User: The target is a FIVAR domain-containing protein from bacteria.

Target sequence: QSQITQSSDIAAVNGHKQTAESFNTAMGNLINAIADHQAVEQRGNFINADTDKQTAYNTAVNEAAAMINKKTGQNANQTEVEQAITKVQTTLQALNGDHNLQVAKTNATQAIDALT

Starting nanobody, numbered sequentially along the chain: QVQLVESGGGLVQAGDSLRLSCAASGRTSDDYDDGWFRQALGKEREFVAVIGEDGGQTYYTDSVKGRFTISRDNAKNTVYLQMNSLKPEDTAVYYCARWGDEDDEGYRASELKMYWGQGTQVTVSS

Co-folded model of the target and the binder:
Amino acid sequence: QSQITQSSDIAAVNGHKQTAESFNTAMGNLINAIADHQAVEQRGNFINADTDKQTAYNTAVNEAAAMINKKTGQNANQTEVEQAITKVQTTLQALNGDHNLQVAKTNATQAIDALT
Amino acid sequence: QVQLVESGGGLVQAGDSLRLSCAASGRTSDDYDDGWFRQALGKEREFVAVIGEDGGQTYYTDSVKGRFTISRDNAKNTVYLQMNSLKPEDTAVYYCARWGDEDDEGYRASELKMYWGQGTQVTVSS
């Protein structure tokens, strides 16, 4: 393993340069992915979502914020930042509050119709 | 509480330059990042440029590299976006934002508090 590390010194230097440029782009995209989380959390699609989906989104946002925060941010690598972006996007797409509201409206309509 | 006010938008022709300003006020520390984001009609918001707390770390989205420059004047608590060689594709509402400032409020270390300006329209005609 040490011999492999030594034989790749030039590749490691070039990889560090590419990682730094790609890392900056990934960080910009991560900031953008959570920039409106406060508005998302106030919308019906979040508010009426299943609790586990609300929690998953909040967790993804908090993990992203920790990477962005200068005082708690760690030296996250590009892969970790990109995984955080994906997690925010996936948990955002999984929010089902609008679906839950539509089901509740349909059930209420059917219950009212059954009484008449 | 941080308030951000953008100015400097307008209607220009392709190839022109504009400088956007974002004046920040309210309680703040020196430990914050600022950024510019934009949203064109019918498109999702994208990041444009970010400047780190020390002013030396700047990031740009690929489409503006070499044309746009973000800078900060700490004495005026103002962030700038110099936009050169403007293209019609740069037409959007531009928003400034500030984050990472935890000087006093209920801001928690694990929660990102974003402060946004109201936005300024930049329209680039061909």

Advisor: All structures and outcomes here are computed predictions, and none is confirmed by experiment.

User: The first round is Tyr59→His + Ala109→Gln. The binder's Tyr59, in CDR2, rests against target Asn24 and Met27, while Ala109, in CDR3, has no steady contact. What happens?

Advisor: The variant is far inferior by the score, with no reliable placement on the target. The smaller, more polar histidine may cover Met27 poorly, though either change could be responsible.

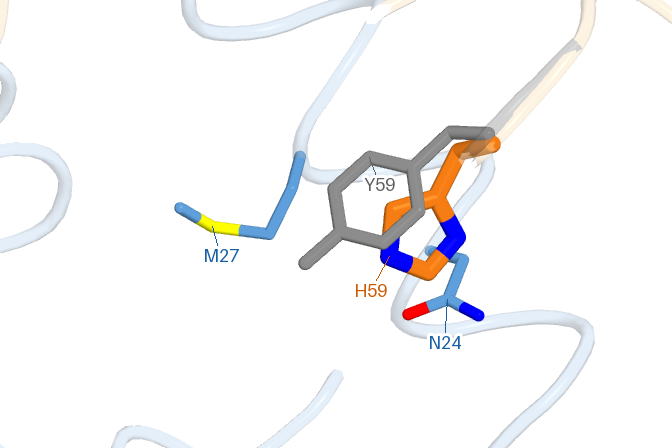
Tyr59→His beside target Asn24 and Met27, with old side chains gray, new ones orange and target residues blue. Dashes in these pictures mark polar contacts in a single prediction; the text goes by what most predictions agree on, which may be fewer bonds.

User: What about Ala109→Gly + Met114→Phe? Met114, in CDR3, touches target Ala35.

Advisor: The modelled interface improves greatly, and this becomes the parent sequence. Phe114 reaches target Ile31, Ile34, Ala35 and His37, with a backbone hydrogen bond to Gln38. Gly109 grazes target Asn62 and Ala65. The ring plausibly covers this largely nonpolar patch better, though glycine may contribute. The gain comes despite losing binder Glu102's salt bridge to target Lys71.

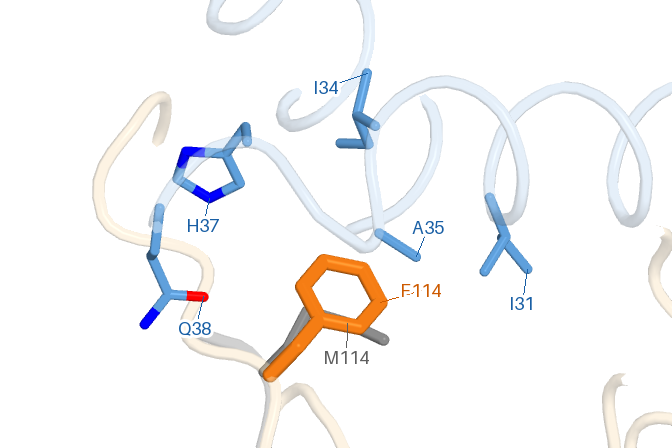
Met114→Phe with target Ile31, Ile34, Ala35, His37 and Gln38.

User: And Asp54→Glu + Gln57→Arg, in CDR2? Asp54 has no steady partner, and Gln57 hydrogen-bonds to target Lys70.

Advisor: Predicted binding is about the same, so the parent stays. Neither new residue holds a contact, suggesting that the Lys70 bond matters little here.

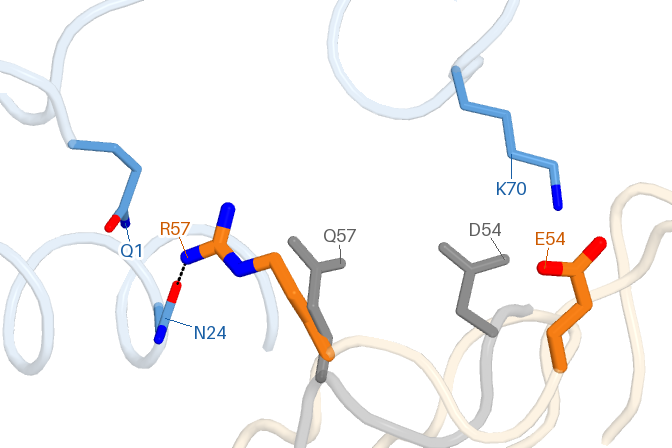
Gln57→Arg and Asp54→Glu with target Gln1, Asn24 and Lys70.

User: How about Asp54→Glu + Glu105→Tyr? Glu105, in CDR3, also lacks a steady contact.

Advisor: The variant is roughly level by the score and is not kept. Neither replacement engages the target, which probably explains the indifference.

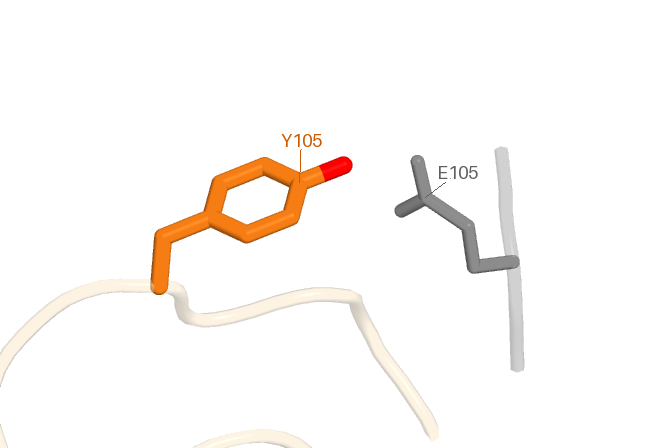
Glu105→Tyr, with no target residue near enough to draw.

User: Next is Gly52→Leu + Gln57→Arg + Asp101→Leu + Ser110→Thr. Gly52 in CDR2 and Asp101 in CDR3 have no steady contacts, Gln57 bonds to target Lys70, and Ser110 in CDR3 brushes target His37 and Asn62.

Advisor: This is a better predicted binder and the new parent sequence. Leu52 meets target Ile68, and Leu101 lies against target Asn62, Ala65 and Ala66. Arg57 hydrogen-bonds to the target backbone at Asn69 and Lys70, and Thr110 makes a backbone hydrogen bond with Asn62.

The pose shifts: binder Asp33 gains a hydrogen bond to target Asn69, while binder Asp31 loses its salt bridge to Lys71. The leucines probably bury more nonpolar surface, but no change can be credited alone.

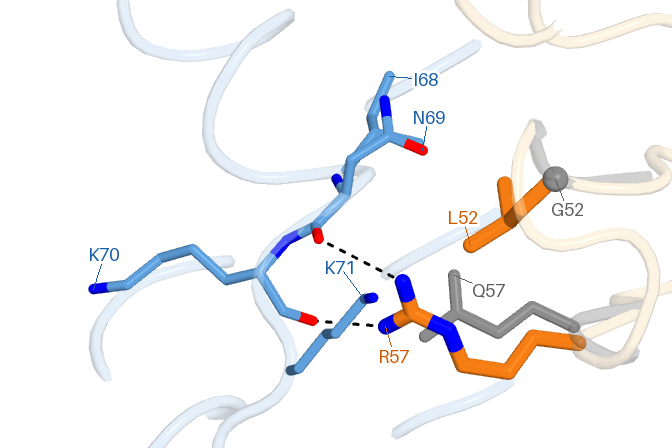
Gln57→Arg and Gly52→Leu with target Ile68, Asn69, Lys70 and Lys71.

User: What follows from Leu52→Phe + Glu53→Lys? These CDR2 neighbours touch target Ile68 and Asn69, respectively.

Advisor: Predicted binding is weaker. Both replacements only skim those partners, and the pose shifts, breaking Asp33's bond to target Asn69. The ring may fit less well, or lysine may be unwelcome near target Lys70 and Lys71.

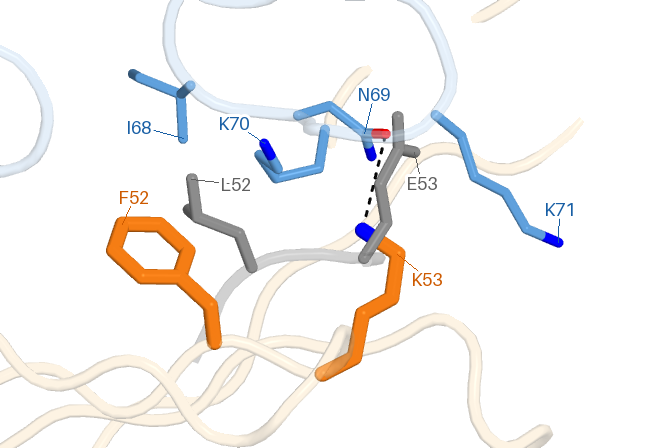
Leu52→Phe and Glu53→Lys with target Ile68, Asn69, Lys70 and Lys71.

User: Consider Trp99→Tyr + Leu101→Ile + Leu112→Phe + Phe114→Pro, in CDR3. On the target, Trp99 touches Ile31; Leu101 covers Asn62, Ala65 and Ala66; Leu112 sits among Ile34, His37, Val61 and Ala65; and Phe114 contacts Ile34, Ala35, His37 and Gln38.

Advisor: The modelled interface deteriorates sharply, leaving no trustworthy pose. Phenylalanine may crowd position 112, and proline removes both a ring and a backbone hydrogen-bond donor at 114. Their shares cannot be separated from those of the other changes.

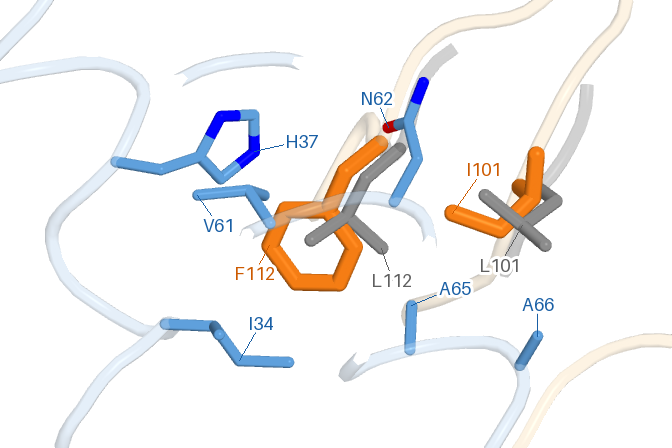
Leu112→Phe and Leu101→Ile with target Ile34, His37, Val61, Asn62, Ala65 and Ala66.

User: And Asp33→Glu + Leu101→Tyr? Asp33, in CDR1, hydrogen-bonds to target Asn69, and Leu101 covers target Asn62, Ala65 and Ala66.

Advisor: This is a poorer predicted binder. Glu33 touches Asn69 without the hydrogen bond. Tyr101 bonds to Asn62's backbone and keeps Ala65 but loses Ala66. Binder Arg57 and Thr110 each lose a hydrogen bond too, suggesting that the larger side chains disturb a close fit.

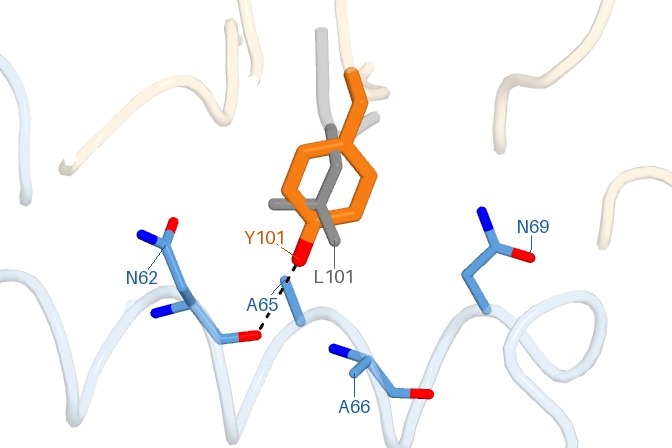
Leu101→Tyr with target Asn62, Ala65, Ala66 and Asn69.

User: What about Tyr59→Asn + Phe114→Asn? Tyr59 now lies against target Phe23, Asn24 and Met27, and Phe114 against Ile34, Ala35 and His37.

Advisor: It is expected to be a much weaker binder, and no dependable pose emerges. Small polar amides probably cannot replace the nonpolar surface of the two rings.

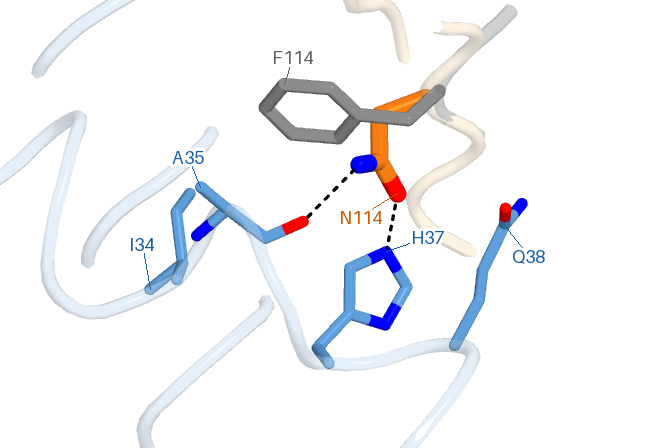
Phe114→Asn with target Ile34, Ala35, His37 and Gln38.

User: How does Glu53→Lys + Leu112→Asp fare? Glu53 touches target Asn69. Leu112 nestles among target Ile34, His37, Val61 and Ala65, with backbone hydrogen bonds to His37 and Asn62.

Advisor: Predicted binding is far weaker, and the placement is uncertain. Burying a carboxylate in that mostly hydrophobic site would be costly, though Lys53 may add to the loss.

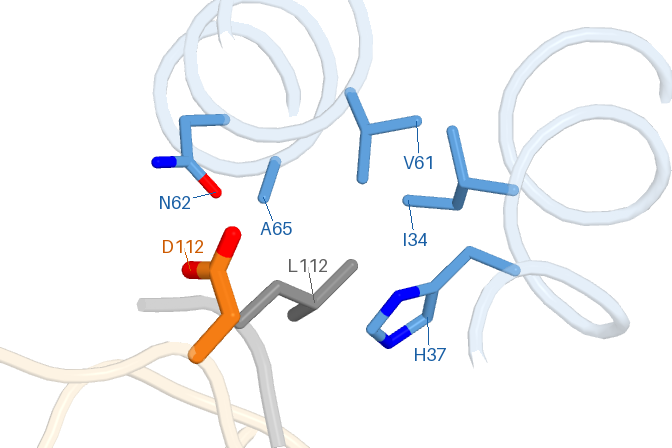
Leu112→Asp with target Ile34, His37, Val61, Asn62 and Ala65.

User: Then Arg57→Tyr + Tyr59→Leu? Arg57 bonds to the target backbone at Asn69 and Lys70, and Tyr59 covers target Phe23, Asn24 and Met27.

Advisor: The variant is inferior by the score. In a shifted pose, Tyr57 bonds to target Asn24 instead, and Leu59 keeps Asn24 and Met27 but loses Phe23. Arginine's reach and the ring's breadth may both be missed.

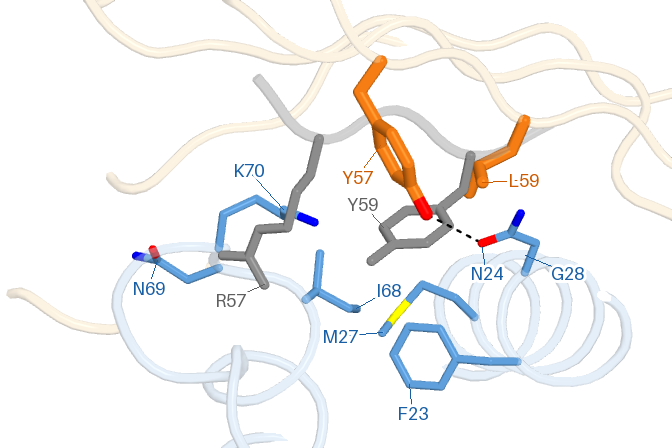
Tyr59→Leu and Arg57→Tyr with target Phe23, Asn24, Met27, Asn69 and Lys70.

User: What of Val50→Tyr + Leu52→Ile + Tyr59→Ser + Leu101→Ile? On the target, CDR2's Val50 touches Ile31, Leu52 meets Ile68, Tyr59 covers Phe23, Asn24 and Met27, and Leu101 covers Asn62, Ala65 and Ala66.

Advisor: The modelled interface deteriorates. The pose moves, and Tyr50 reaches target Met27 and Ile31, while Ser59 only grazes Asn24. Ile52 and Ile101 end up against target Lys70 and Asn69, away from the leucines' nonpolar partners. The added ring apparently cannot offset these losses.

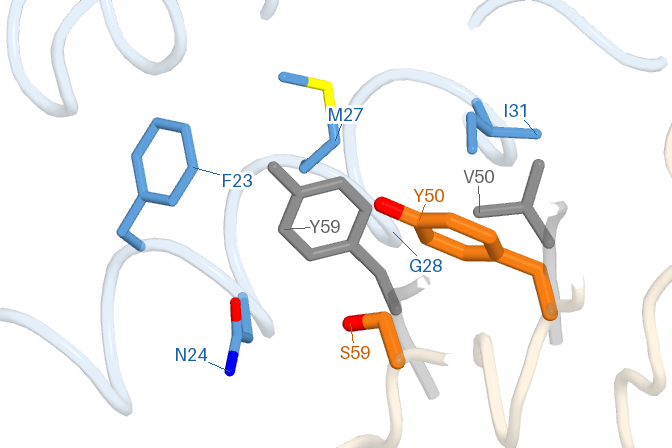
Tyr59→Ser and Val50→Tyr with target Phe23, Asn24, Met27, Gly28 and Ile31.

User: And Leu112→Arg + Phe114→Met? Both old residues contact target Ile34 and His37, with Leu112 also reaching Val61 and Ala65, and Phe114 reaching Ala35.

Advisor: This is a far poorer predicted binder, without a convincing pose. Methionine at 114 allowed a pose in the starting design, so the long, charged arginine is the likelier culprit, though losing the ring may also hurt.

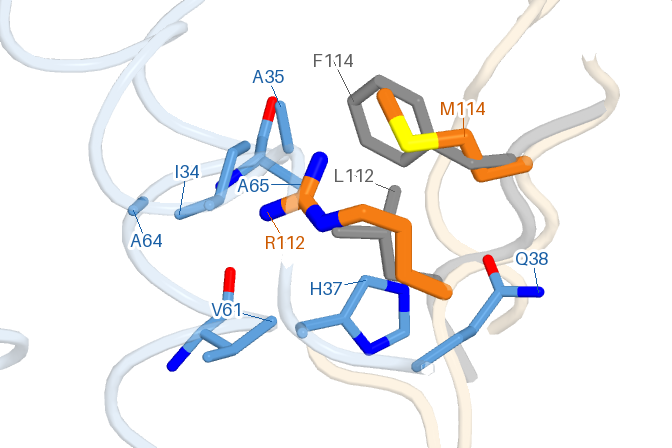
Leu112→Arg and Phe114→Met with target Ile34, Ala35, His37, Gln38, Val61 and Ala65.

User: What about Asp33→Ile + Leu112→Ile? Asp33 bonds to target Asn69, and Leu112 sits among target Ile34, His37, Val61 and Ala65.

Advisor: The variant is far inferior by the score. Ile112 keeps His37 and Ala65 but loses Ile34 and Val61. Ile33 touches target Ile68 and Asn69 without a hydrogen bond, while binder Leu52 and Arg57 lose their contacts there. Shape seems to matter at 112 as well as hydrophobicity, although Ile33 may share the blame.

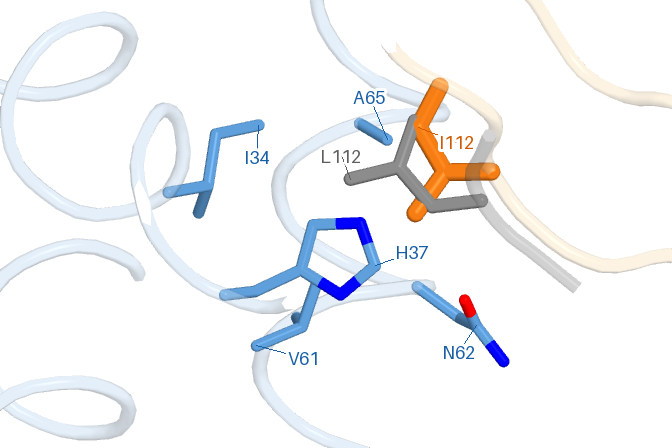
Leu112→Ile with target Ile34, His37, Val61, Asn62 and Ala65.

User: And Asp33→Ser + Val50→Ile + Leu101→Thr + Thr110→Glu? Asp33 and Thr110 hydrogen-bond to target Asn69 and Asn62, respectively. Val50 touches target Ile31, and Leu101 covers Asn62, Ala65 and Ala66.

Advisor: It is expected to be a weaker binder, so the parent stays. The pose shifts, Ser33 has no steady partner, and the other replacements make only glancing contacts. Losing hydrogen bonds and nonpolar coverage together probably accounts for it.

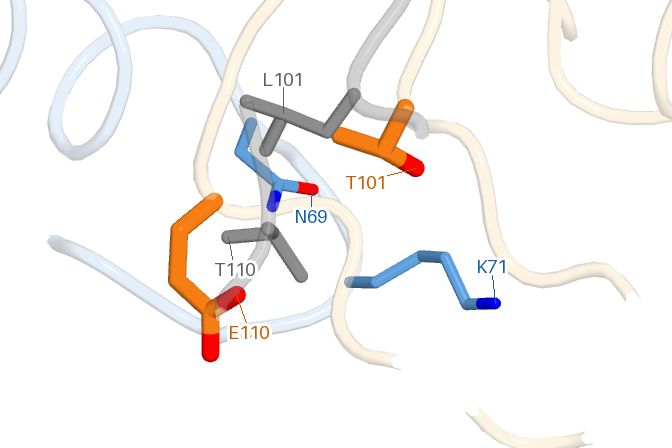
Leu101→Thr and Thr110→Glu with target Asn69 and Lys71.

User: Which design is best overall?

Advisor: The parent from the fifth round, a far better predicted binder than the start, with a confidently modelled interface. It carries Gly52→Leu + Gln57→Arg + Asp101→Leu + Ala109→Gly + Ser110→Thr + Met114→Phe.

Final sequence: QVQLVESGGGLVQAGDSLRLSCAASGRTSDDYDDGWFRQALGKEREFVAVILEDGGRTYYTDSVKGRFTISRDNAKNTVYLQMNSLKPEDTAVYYCARWGLEDDEGYRGTELKFYWGQGTQVTVSS

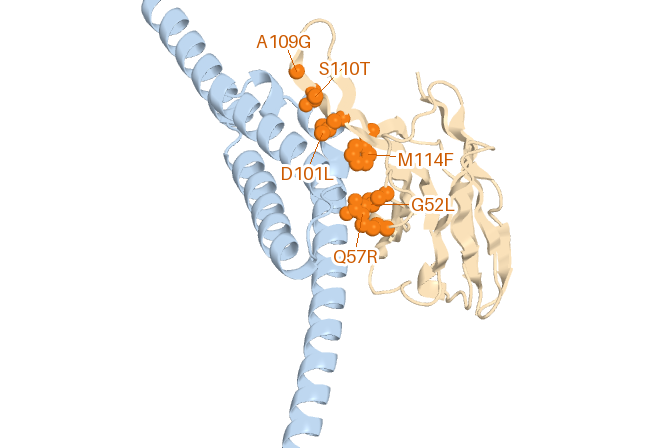
The final complex, with the target pale blue, the binder pale orange and the changed side chains as orange spheres.

User: What does this target want from a binder?

Advisor: The predictions favor well-fitted nonpolar side chains against its helices, though changes were always combined, so individual preferences are inferred. In CDR3, that means Leu112 among target Ile34, His37, Val61 and Ala65, aromatic Phe114 over Ile34 and Ala35, and Leu101 across Ala65 and Ala66. In CDR2, it means Leu52 against target Ile68 and Tyr59's ring over Phe23 and Met27. Binder Phe37, Phe47, Val50 and Trp99 surround target Ile31.

Polar contacts complete the fit: binder Asp33 with target Asn69, Arg57 with the backbone of Asn69 and Lys70, Thr110 with Asn62, and framework Arg45 with Asp36. Binder positions 54 and 105 appear tolerant.

The predictions disfavor charge at 112, small polar residues at 59, 101 or 114, and swapping the interface leucines for aromatic rings or even isoleucine.